Student: A tryptophan sits on a helix in the site on our target, a DUF3892 domain-containing protein from Leucobacter. How does the nanobody meet it?

The target sequence is: MMSIEITHVRYGSTPKSEQTISQVQWRDTASNASGEMGKHALIVWLESQKGAAFVGDGAARSSVDVVQASPKYVRARGSAAGAATLTELPEF

The starting nanobody is: EVQLVESGGGQVETGGSLRLSCQASGSTDSIFIYAWFRQRPGKEREFVATILFDGSDETYGSSVKGRFTISRDNAKSTVYLQMNSLKPEDTAVYYCYAMTPGKHSWGQGTQVTVSS

Tutor: That is target Trp45, touched by binder Phe32 and Met99. Nearby, the binder's framework and CDR2 lie along the target strand from Ala33 to Gly38. Numbering is sequential along each chain, not by an antibody scheme. The structures and binding changes all come from computed predictions, not measurements.

Student: Each round is compared with the best design so far, the reference. What does L52F in CDR2 do?

Tutor: It is expected to hurt badly. Binder Leu52 rests against Ala41 and Val44 of the target helix. Phenylalanine may be too bulky there, but the variant cannot be placed reliably.

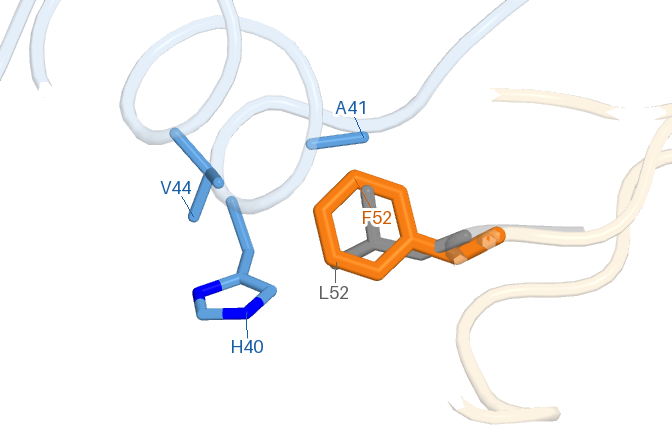
L52F near target His40, Ala41 and Val44, with the old side chain gray, the new one orange and target residues blue. These views use one predicted model apiece and draw its polar contacts as dashes; the text counts only contacts that most of the models share.

Student: And H104M in CDR3?

Tutor: This is expected to help, and it becomes the reference. Methionine gives up histidine's hydrogen bond to target Asp28, still touches Met2 and Asp28, and reaches Trp45. A flexible nonpolar chain probably suits the target's methionine and indole ring.

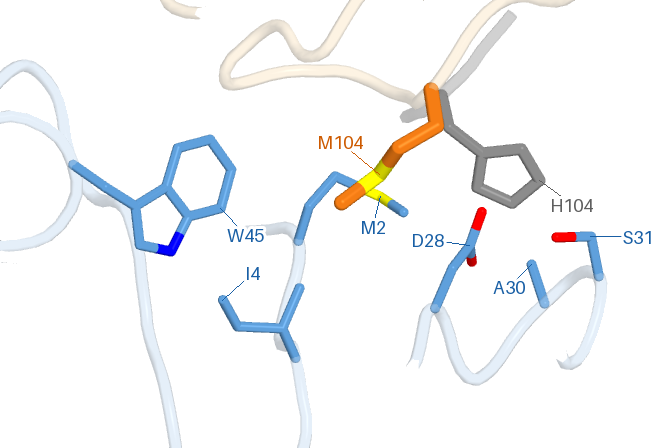
H104M with target Met2, Asp28 and Trp45.

Student: What about T59D in CDR2?

Tutor: Expect it to hurt greatly. Aspartate keeps the hydrogen bond to the target's Gly38 backbone and adds one to Gln23, but loses threonine's packing against Glu36. Its negative charge may sit poorly near that glutamate.

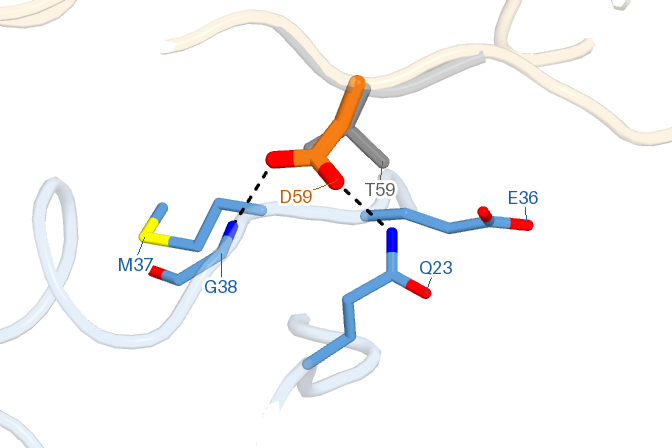
T59D with target Gln23, Glu36, Met37 and Gly38.

Student: How does P101A in CDR3 fare?

Tutor: It is expected to help, so it is carried forward. Alanine makes no lasting contact, but the backbone hydrogen bond with target Met2 passes from binder Pro101 to Gly102, and binder Ile33 meets target Trp45. Removing the rigid proline may let the loop settle differently.

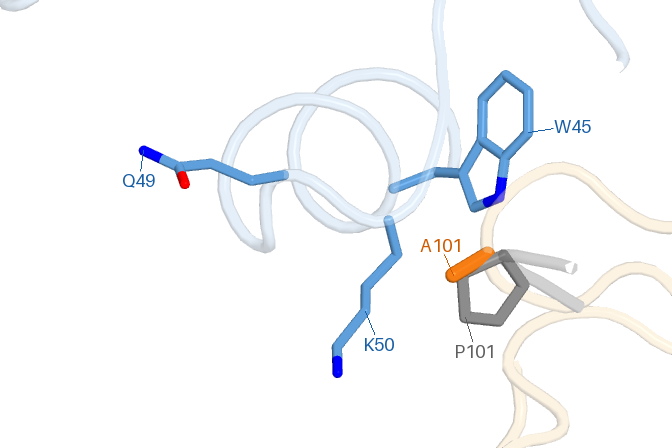
P101A beside target Trp45, Gln49 and Lys50.

Student: What happens with L52I?

Tutor: That replacement is expected to hurt. Leucine spans target His40, Ala41 and Val44, whereas isoleucine keeps only Ala41. The two are the same size, so branching probably matters.

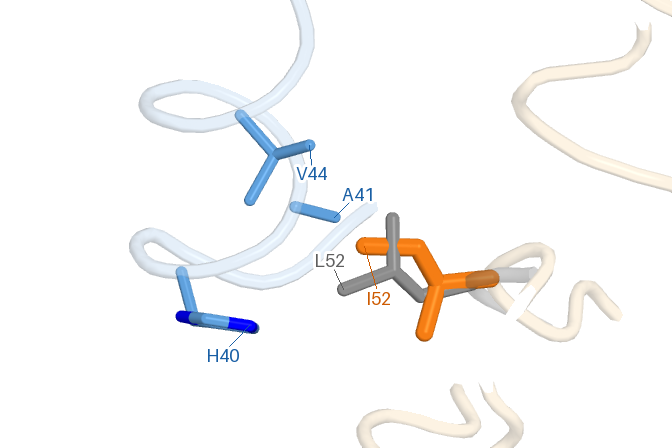
L52I against target His40, Ala41 and Val44.

Student: Suppose F32L in CDR1 comes with S56D and E58T in CDR2?

Tutor: Little change is expected, and the reference stays. Binder Leu32 adds contact with target Val44, Asp56 loses serine's hydrogen bond to target His40, and position 58 has no stable contact either way. Gains and losses may cancel.

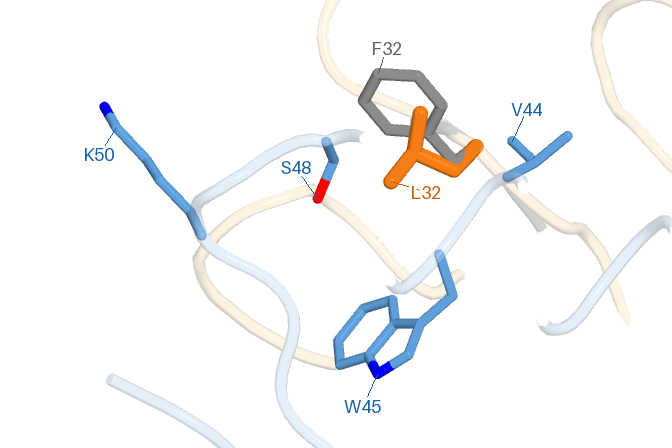
F32L with target Val44, Trp45 and Ser48.

Student: And M99Q in CDR3?

Tutor: It is expected to hurt severely. Binder Met99 nestles among target Ile4, Trp26, Met37 and Trp45, and the variant has no dependable placement. Glutamine is similar in length, but its amide is probably costly to bury among nonpolar groups.

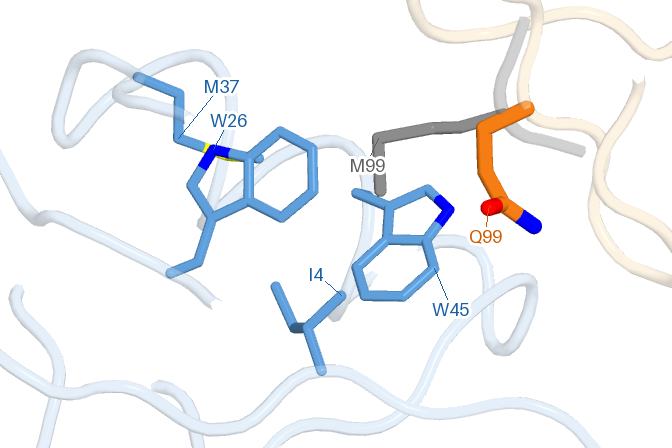
M99Q overlaid on the earlier design's pose, with target Ile4, Trp26, Met37 and Trp45.

Student: What about F32L with T100Q and K103S in CDR3?

Tutor: Together they are expected to help, and all three enter the reference. Binder Leu32 trades target Ser48 for the nonpolar Val44 while keeping Trp45. Positions 100 and 103 only graze the target, before and after. No single replacement can take the credit.

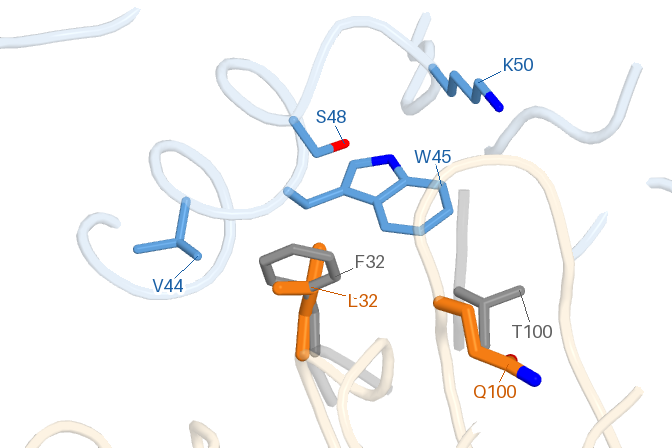
F32L and T100Q near target Val44, Trp45, Ser48 and Lys50.

Student: What does T50I in CDR2 do?

Tutor: It is expected to make little difference and is not kept. A hydrogen bond to the target's Glu36 backbone gives way to packing against Trp26 and Met37. Binder Thr59 also loses packing, so the trade may be even.

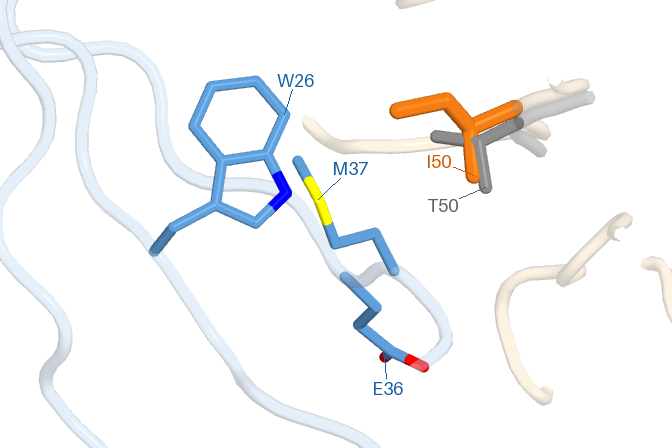
T50I with target Trp26, Glu36 and Met37.

Student: And G102F in CDR3?

Tutor: It should neither help nor hurt, so glycine stays. Glycine only brushes the target, and phenylalanine leans on target Gln49, a polar neighbor that may offer a ring little.

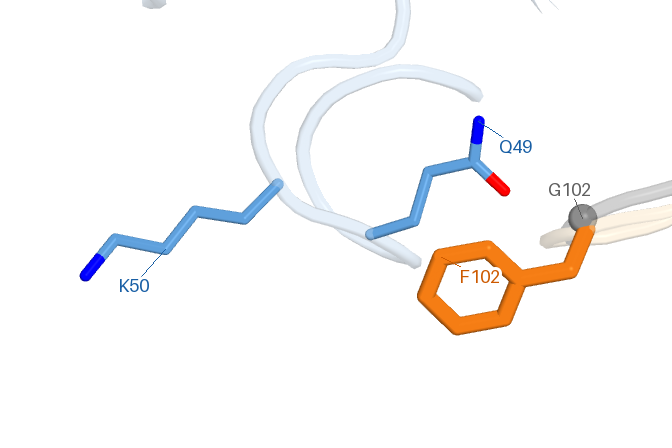
G102F beside target Gln49 and Lys50.

Student: How does a round combining L52I, D57S and G102D go?

Tutor: The set is expected to hurt. In CDR2, binder Asp57 hydrogen-bonds to the backbone of target His40 and Ala41, which serine fails to do. Ile52 keeps leucine's partners this time, and Asp102 meets target Lys50. The lost bonds are a plausible cause, but L52I is also unfavorable alone.

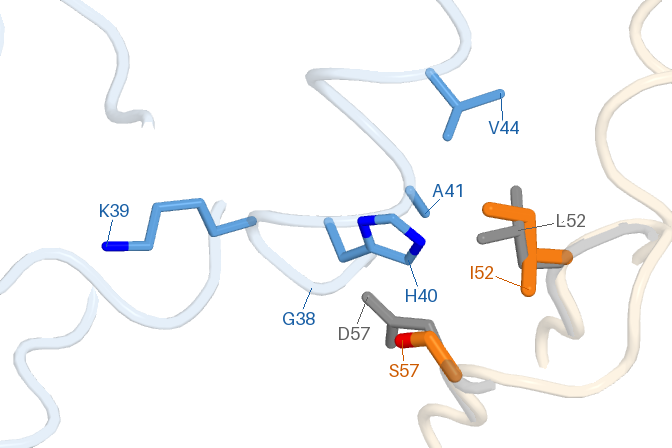
L52I and D57S with target Gly38, His40, Ala41 and Val44.

Student: What about Y97M in CDR3?

Tutor: Expect it to hurt. Binder Tyr97 lies against target Trp26 and hydrogen-bonds to Asp28. Methionine keeps the Trp26 contact but has no hydroxyl for the bond.

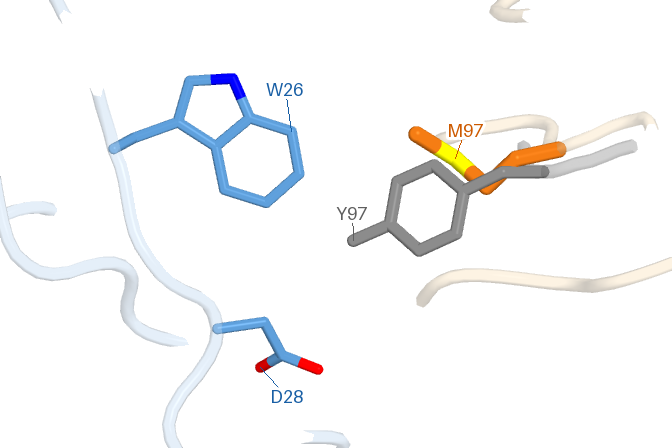
Y97M with target Trp26 and Asp28.

Student: And the polar Y97Q?

Tutor: That is expected to hurt too. Glutamine hardly reaches target Trp26 and makes no bond to Asp28. Tyrosine's ring probably both supplies packing and holds the hydroxyl in place.

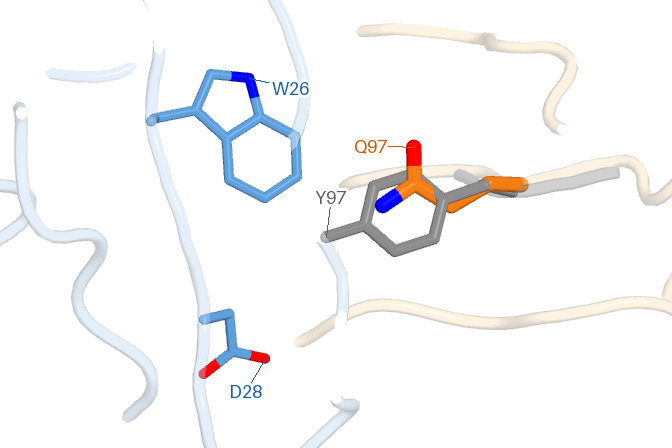
Y97Q with target Trp26 and Asp28.

Student: What follows from I33Y in CDR1?

Tutor: It is expected to hurt a great deal. Binder Ile33 fits against target Met37 and Ala41. No trustworthy arrangement emerges with tyrosine, perhaps because its ring lacks room.

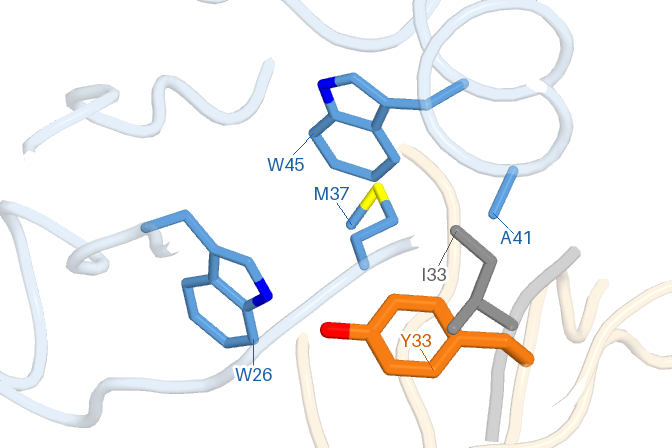
I33Y among target Trp26, Met37, Ala41 and Trp45.

Student: Suppose D57S comes with two reversions, A101P and M104H?

Tutor: This combination is expected to hurt. Binder Ser57 loses aspartate's bonds to the target backbone, and Pro101 touches target Lys50. His104 regains its bond to target Asp28 but gives up Met2 and Trp45. That agrees with earlier rounds, though the effects cannot be separated.

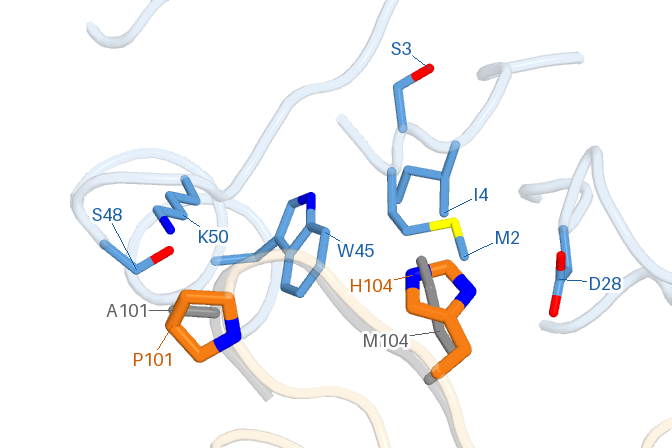
M104H and A101P with target Met2, Asp28, Trp45 and Lys50.

Student: And G102P?

Tutor: No real change is expected, and the reference stands. Proline rests on target Lys50, which glycine only skims. As with phenylalanine, added contact here seems to bring little.

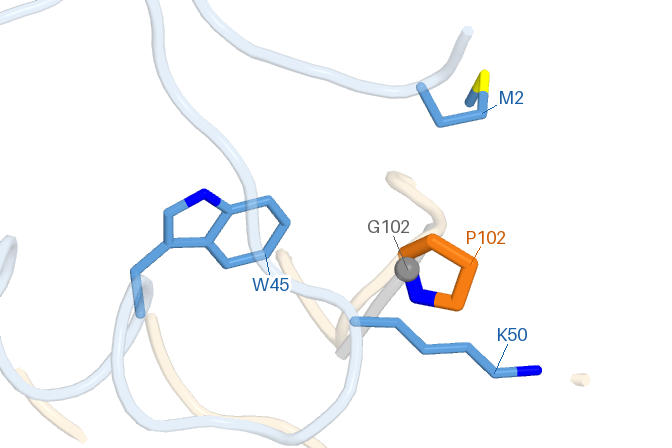
G102P near target Met2, Trp45 and Lys50.

Student: What does T59P do?

Tutor: It is expected to hurt. Proline keeps the packing against target Glu36 and Met37 but loses the hydrogen bond to the Gly38 backbone, plausibly because it has neither a hydroxyl nor a backbone NH.

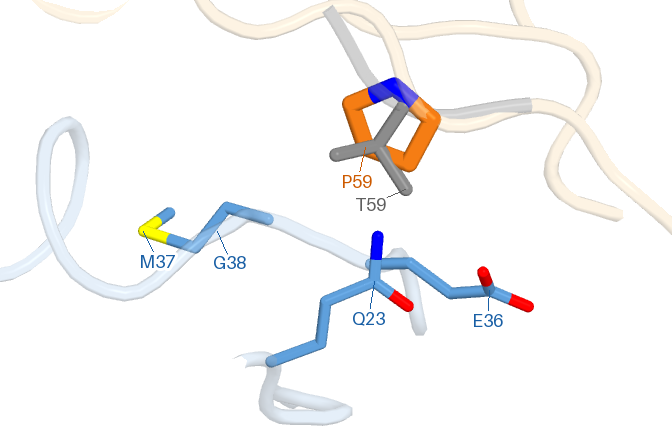
T59P with target Glu36, Met37 and Gly38.

Student: Which design is best overall?

Tutor: The one carrying F32L, T100Q, P101A, K103S and H104M, which is predicted to bind far better than the start, with a confidently modelled interface.

Its sequence is: EVQLVESGGGQVETGGSLRLSCQASGSTDSILIYAWFRQRPGKEREFVATILFDGSDETYGSSVKGRFTISRDNAKSTVYLQMNSLKPEDTAVYYCYAMQAGSMSWGQGTQVTVSS

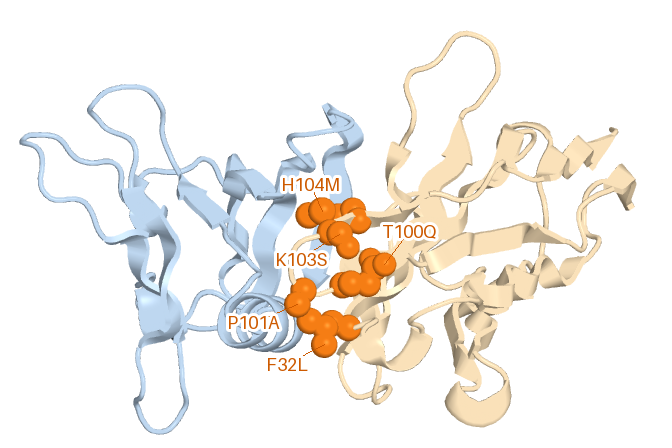
The final complex, with the target pale blue, the binder pale orange and side chains that differ from the start as orange spheres.

Student: So what does this target want from a binder?

Tutor: The predictions favor moderately sized nonpolar side chains around the target's helix and tryptophans. Binder Met99 lies among target Trp26, Met37 and Trp45, and Met104 against target Met2 and Trp45, while binder Leu32, Ile33 and Leu52 cover the helix. Framework Phe37, Phe47 and Trp106 line the target strand and adjoining loop, though no round tests them.

They also favor well-placed hydrogen bonds: binder Tyr97 to target Asp28, Thr59 to the target's Gly38 backbone, and probably Asp57 to the start of the target helix, where backbone NH groups suit a negative charge. Binder position 101 does better with alanine than proline, while 50 and 102 tolerate the single replacements tried. They argue against aromatic rings at 33 and 52, isoleucine at 52, a polar amide at 99, aspartate or proline at 59, and giving up the tyrosine at 97.